An exposed phenylalanine, grouped with a valine, a tryptophan and a histidine, marks this site on the RNA 2',3'-cyclic phosphodiesterase from Eubacteriales. The binder is a helical minibinder of 67 residues. All structures here are modeled, and the binding effects estimated from them have not been tested experimentally.

Target sequence: MQNLRLFIAIDVPDSLKNSLTELQRTIFADSSVKLVEQQNLHLTLKFLGETPGDKCPDIVQAMQQTVIGCPPFQLRLHGLGIFPTRGNPKVVWVGIGGARGKLITLQQNLEQNLAGFGFPVEGRKYSPHLTLGRLREPLNLNQLQTNIGRYREQEFGAWQVSAIKLMQSTLTKAGPIYKVLATIPLG

Starting binder: RELEYDGFEDELREFFRSVKDPKDYTFSNFVKFLEEKGYDFDDMEYSFLQEWMFENLEEIAEDVYSE

Backbone model:
Amino acid sequence: MQNLRLFIAIDVPDSLKNSLTELQRTIFADSSVKLVEQQNLHLTLKFLGETPGDKCPDIVQAMQQTVIGCPPFQLRLHGLGIFPTRGNPKVVWVGIGGARGKLITLQQNLEQNLAGFGFPVEGRKYSPHLTLGRLREPLNLNQLQTNIGRYREQEFGAWQVSAIKLMQSTLTKAGPIYKVLATIPLG
Amino acid sequence: RELEYDGFEDELREFFRSVKDPKDYTFSNFVKFLEEKGYDFDDMEYSFLQEWMFENLEEIAEDVYSE
Repeated sequence: MQNLRLFIAIDVPDSLKNSLTELQRTIFADSSVKLVEQQNLHLTLKFLGETPGDKCPDIVQAMQQTVIGCPPFQLRLHGLGIFPTRGNPKVVWVGIGGARGKLITLQQNLEQNLAGFGFPVEGRKYSPHLTLGRLREPLNLNQLQTNIGRYREQEFGAWQVSAIKLMQSTLTKAGPIYKVLATIPLG
Repeated sequence: RELEYDGFEDELREFFRSVKDPKDYTFSNFVKFLEEKGYDFDDMEYSFLQEWMFENLEEIAEDVYSE
């Protein structure tokens, strides 16, 4: 069984992906940016990394345990940020609001359930975000900071989280291709 | 020593050159490597570093091994 490059994520609906793609065009016009492609826009819960494919049933079981007693909840796309905030920015991201506490609890439960199957718990706090693009360089910092300031408090939409997904990533010259291996509905 | 994002790619290439066994190309080992160089990470920095490594690991490894 080959190793698979895996992560667990929450989908963003197509209507919000369309809005995010328009935002990307607005803030990154004619810039040297590796944009996250529309089909790849997502909210990551956990990176599993290189994982033997025969571990997928255990991962799915941990995901199934995680969603027990967790009804669907609403999240919001809110605000625009950069990383790092000092020096040359390399990542532009959208913040996550709404039932953020429920999201963090869900992620913590996922960590604990995966630990029962041998997947290490992260030692750092989960910091939810949605990556829009990665800046190459050099960058026109003044224009980027103007755009960040304009959208710092902007609402980009809300949606109901109704499932978590096990995703496989395959790297290509054109960027990553994501494949859904399992969809686990919230209870 | 604060993390400057410009150093991520250079640091990851140095990490790959310093590690002889591919089984040691792990995020945990990369963080340890950076901490030995004096980097200190907050939770946000850690999160973006993990995401960045996940997305760039294979491409940078290929570049290093093609040298």

Helix 3 of the binder supplies most of the starting interface. Its F48 rests against that group, target F83, V91, W93 and H129. Binder E51 reaches target H129, T131 and R134, while binder F54 lies on the strands around target F7 and F47. Each mutant is made from the working design, the best so far, and compared with it.

F54H+Y65F is a poorer predicted binder and is dropped. Binder F54 originally contacts target R5, L6, F7, F47, G49 and S169, whereas Y65, further along helix 3, has no stable partner. The mutant cannot be placed reliably. A smaller, more polar histidine may suit this largely nonpolar patch less well, though the two mutations are not separated.

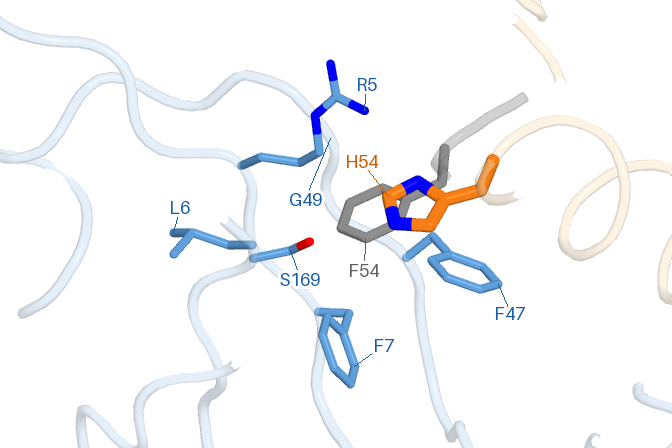
F54H beside target R5, F7 and F47, with the old side chain in gray, the new one in orange and target residues in blue. Dashes in these pictures mark polar contacts in a single prediction; the text goes by what most predictions agree on, which may be fewer bonds.

With S47A+L57M, predicted binding is stronger, and the mutant becomes the working design. Both positions are in helix 3. Residue 47 only grazes target S127 and H129 before and after, and neither side chain at 57 holds a steady contact. The contacts do not explain the gain, although alanine generally favors a helix more than serine does.

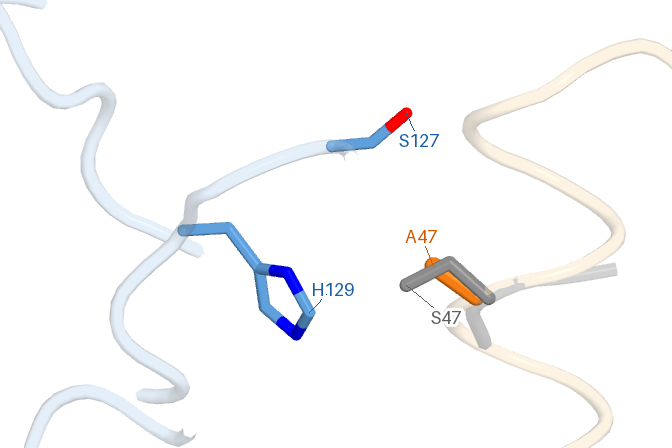
S47A with target S127 and H129.

E45I makes predicted binding far weaker and is discarded. The helix 3 glutamate lies against target F83, and with isoleucine there is no dependable bound model. A hydrophobic residue looks reasonable beside a phenyl ring, but the branched side chain may fit the helix badly, or the charge may matter in a way the contacts do not reveal.

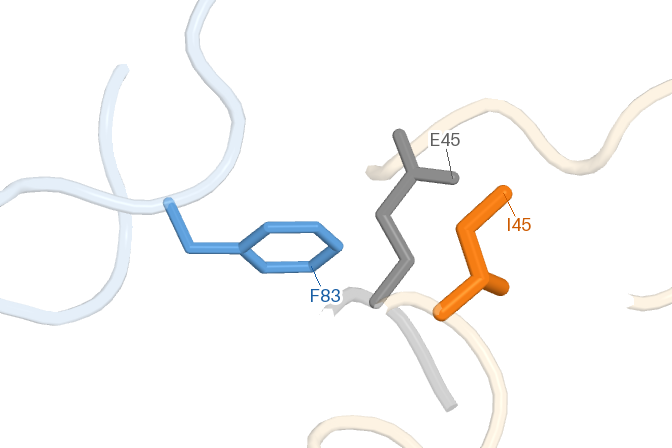
E45I next to target F83.

E58R gives a better predicted binder and is kept. In the working design, this helix 3 glutamate sits near the like charge of target E50. Arginine forms a salt bridge with E50, hydrogen-bonds to the backbone of target N3 and leans on R5. Turning repulsion into attraction probably accounts for the gain. Elsewhere, binder Y46 gains a hydrogen bond to the target G123 backbone, and the binder F54 backbone loses its bond to R5.

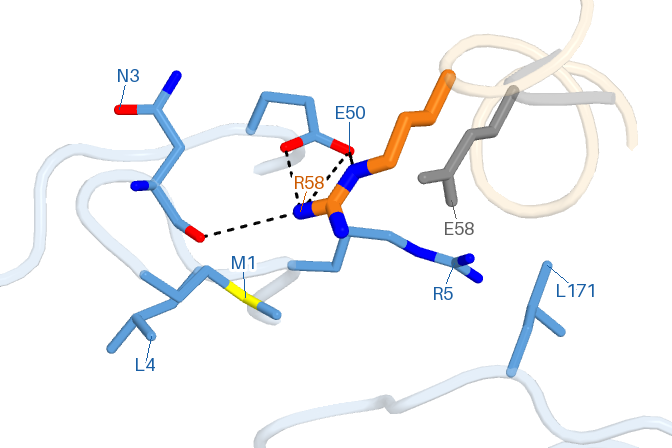
E58R among target N3, R5, E50 and L171.

Predicted binding is weaker for R58Y, so arginine stays. Tyrosine touches target L171 and gives up the contacts with N3, R5 and E50. The binder's F54 bond returns, and its Y46 bond to G123 disappears. A neutral ring apparently cannot make up for the charge pair.

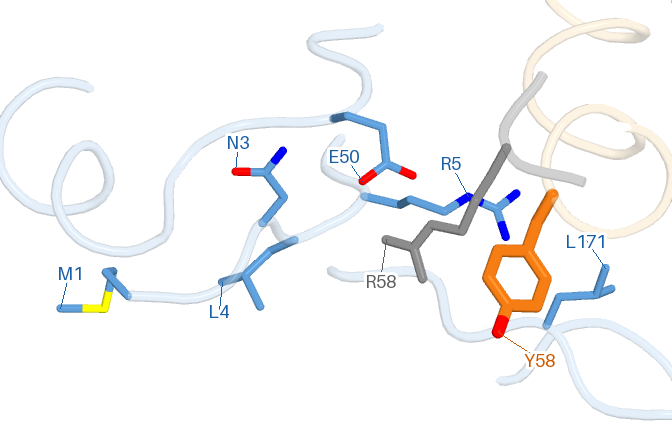
R58Y among target N3, R5, E50 and L171.

L3A+E45L is a far poorer predicted binder and is set aside. Binder L3, in a loop, only brushes target F83, which E45 contacts more fully, and the mutant has no reliable placement. The E45I result points toward position 45, but L3A may also contribute.

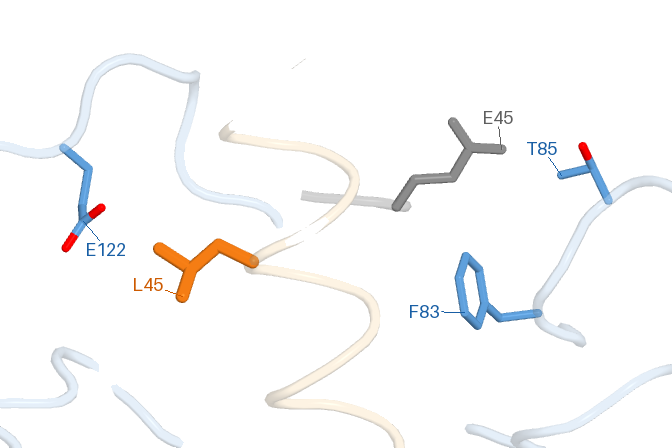
E45L, overlaid on the earlier design's pose, with target F83, T85 and E122.

D43S+M44F leaves predicted binding about the same and is not adopted. At the start of helix 3, residue 43 trades packing against target K125 for a hydrogen bond to S127. Residue 44 shifts from target W93 and H129 to S127. These new contacts, along with gains by binder F41, Y46 and F54, may simply offset those lost.

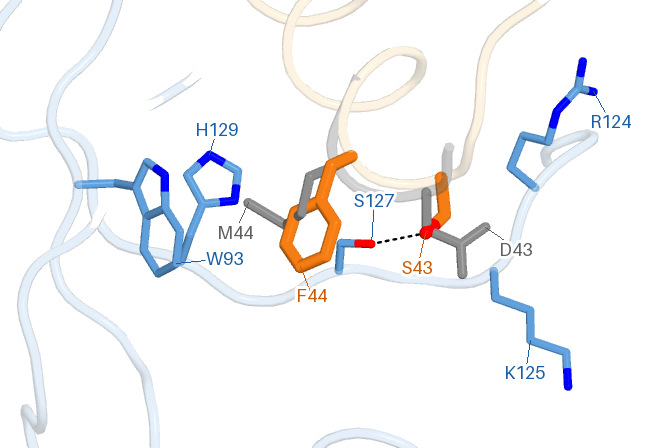
D43S+M44F with target W93, K125, S127 and H129.

For E51K+E55N, predicted binding is far weaker, and neither mutation is kept. Both helix 3 glutamates form salt bridges with target R134, and E51 also hydrogen-bonds to target H129 and T131 while touching F47. The mutant's position on the target is uncertain. Removing both acids and bringing a lysine toward the arginine likely spoils the charge match, though each mutation's share is unknown.

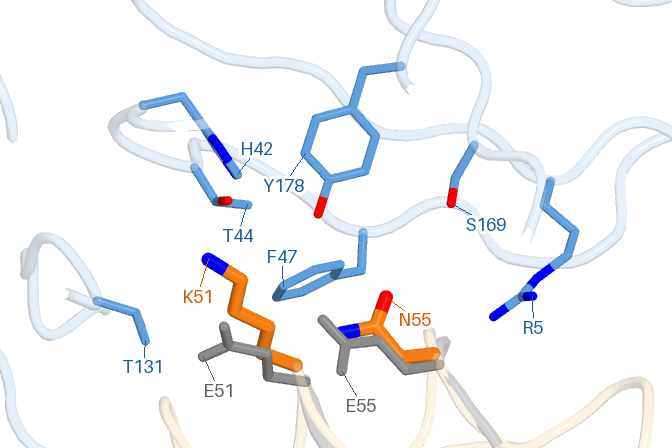
E51K+E55N with target R5, F47, T131 and Y178.

Q50I is a comparable predicted binder, so the working design stands. The helix 3 glutamine rests on target F47 and hydrogen-bonds to E122. Isoleucine keeps only the F47 contact, while binder F27 comes to lie against target F47 and G49. The hydrogen bond seems dispensable, or the extra packing compensates for it.

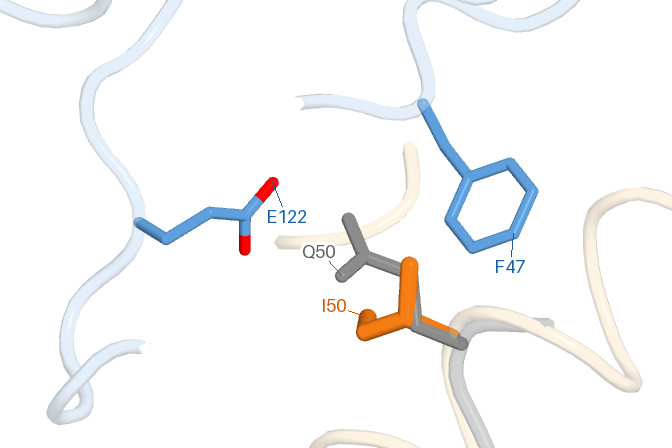
Q50I with target F47 and E122.

S28H strengthens predicted binding and is carried forward. Serine at this helix 2 position has no lasting target contact, but histidine reaches a target loop, lying against P120 and hydrogen-bonding to E122. The longer side chain plausibly helps by offering both a flat face and a donor. Nearby, binder D40 gains a salt bridge to target R124, and binder D43 bonds to the target K125 backbone. The F54 backbone bond to target R5 returns, while binder E51 loses its packing against R134.

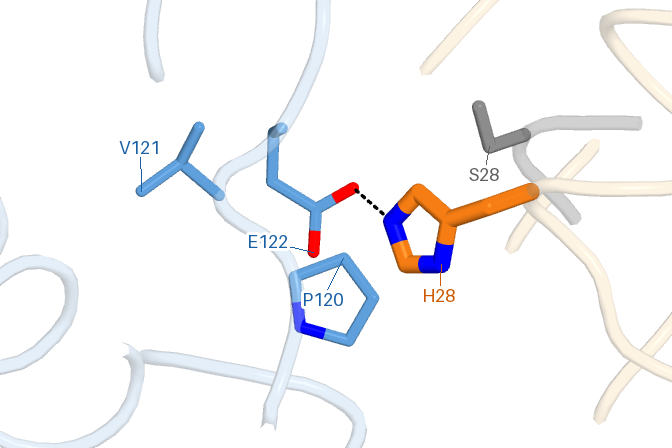
S28H beside target P120, V121 and E122.

Predicted binding is essentially unchanged by F41Y, which is not retained. Either ring at this binder loop position lies against target R124, and the hydrogen bond to R124 comes from the backbone, so the added hydroxyl appears to offer little. R124 gains a contact with binder D43 and loses a salt bridge with binder E35.

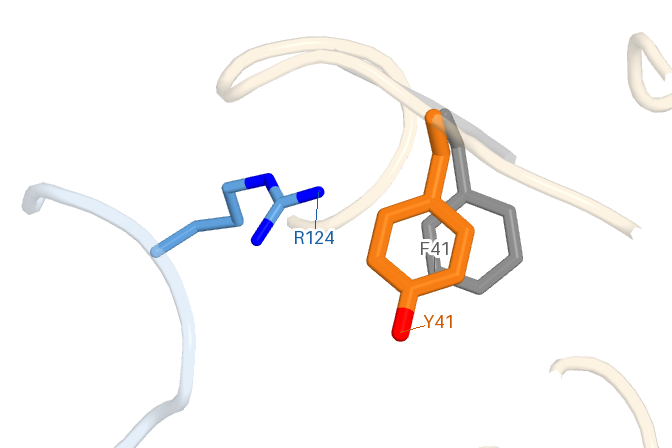
F41Y next to target R124.

M44L+Q50N is a better predicted binder and becomes the working design. In helix 3, M44 at this stage touches only target W93, whereas leucine spans both W93 and F83. Asparagine at 50 stays against target F47 but lacks the bond to E122. Binder D43, E55 and M57 also gain contacts with target S127, R134 and E50, respectively. A closer fit of leucine to the two rings is a plausible cause, but neither mutation is tested alone.

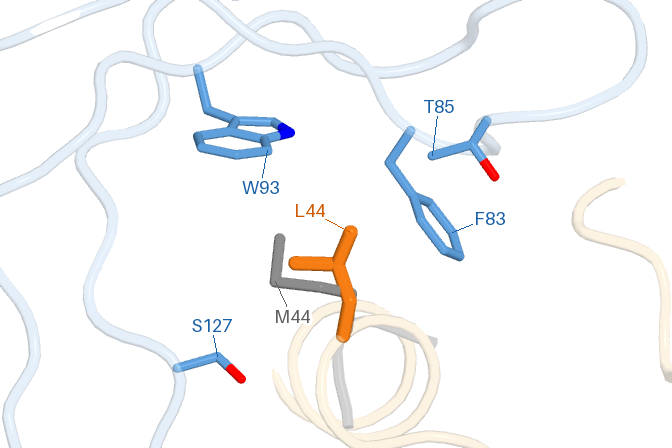
M44L with target F83, T85, W93 and S127.

Y5L+F48M has far weaker predicted binding and is dropped. Binder Y5, in helix 1, covers target F83, P84 and K90, of which leucine reaches only F83. In helix 3, M48 keeps the same partners as F48: target F83, V91, W93 and H129. Binder N50 gains a hydrogen bond to target E122, and binder D43 loses its bond to S127. Flat, rigid rings may cover this patch better than aliphatic chains, though the loss cannot be assigned to either position.

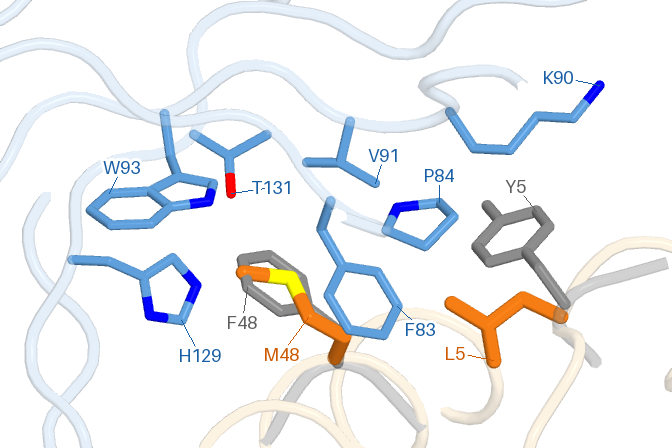
Y5L+F48M with target F83, P84, K90, V91, W93 and H129.

E45M+E55Q yields a far poorer predicted binder, leaving the working design as it is. These helix 3 glutamates lie against target F83 and R134, respectively, and the mutant gives no trustworthy complex. Methionine is unbranched, so branching alone is an unlikely common explanation at 45. Lost negative charge fits all the mutants there, although neutralizing E55 beside the arginine could also be costly.

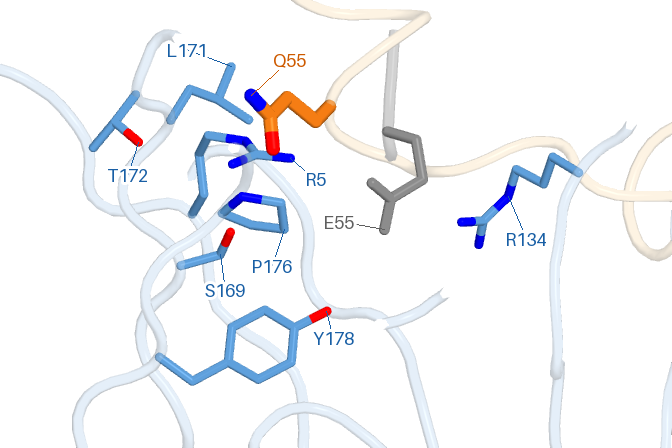
E55Q, overlaid on the earlier design's pose, with target R134, L171 and Y178.

With L44A+Y46K, predicted binding is far weaker, and the pair is discarded. In helix 3, L44 contacts target F83 and W93, while Y46 lies along target E122, G123 and R124, hydrogen-bonding to E122 and the G123 backbone. No bound arrangement is well supported for the mutant. Alanine is probably too short to reach both rings, and lysine would put a positive charge near R124. Either or both could be responsible.

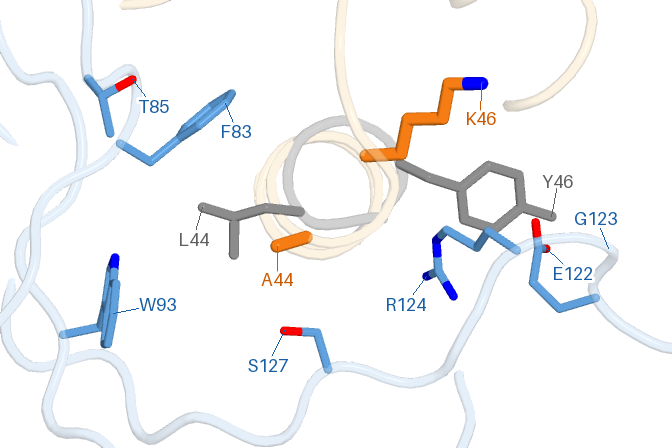
L44A+Y46K with target F83, W93, E122, G123 and R124.

The best design overall carries S28H+M44L+S47A+Q50N+L57M+E58R. It is a far better predicted binder than the start, and its interface is modeled with confidence.

Final binder: RELEYDGFEDELREFFRSVKDPKDYTFHNFVKFLEEKGYDFDDLEYAFLNEWMFENMREIAEDVYSE

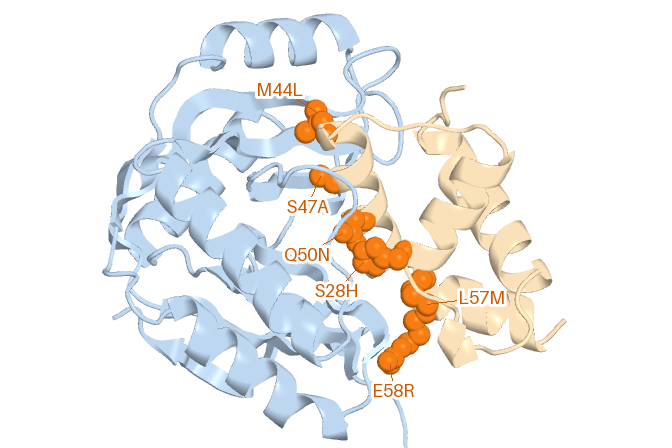
The final complex, with the target in pale blue, the binder in pale orange and side chains that differ from the start as orange spheres.

For this target, the predictions favor a binder that covers two nonpolar patches and matches the charges around them. The target's F83 and W93 region is best served by aromatic rings at binder 5 and 48 with leucine at 44, and its F7 and F47 patch by phenylalanine at 54. Glutamates at binder 51 and 55 suit target R134, and tyrosine at 46 suits the target loop from E122 to R124. These preferences all rest on paired mutations. Single mutations support arginine at binder 58 facing target E50, histidine at 28 reaching target P120 and E122, and glutamate at 45. Binder 41 tolerates tyrosine, and 50 accepts an amide or isoleucine against target F47.

The predictions argue against hydrophobic replacements at binder 45 and against an acid or tyrosine at 58. They also disfavor designs that remove the acids facing R134, put histidine at 54, or give up the rings at 5, 46 and 48.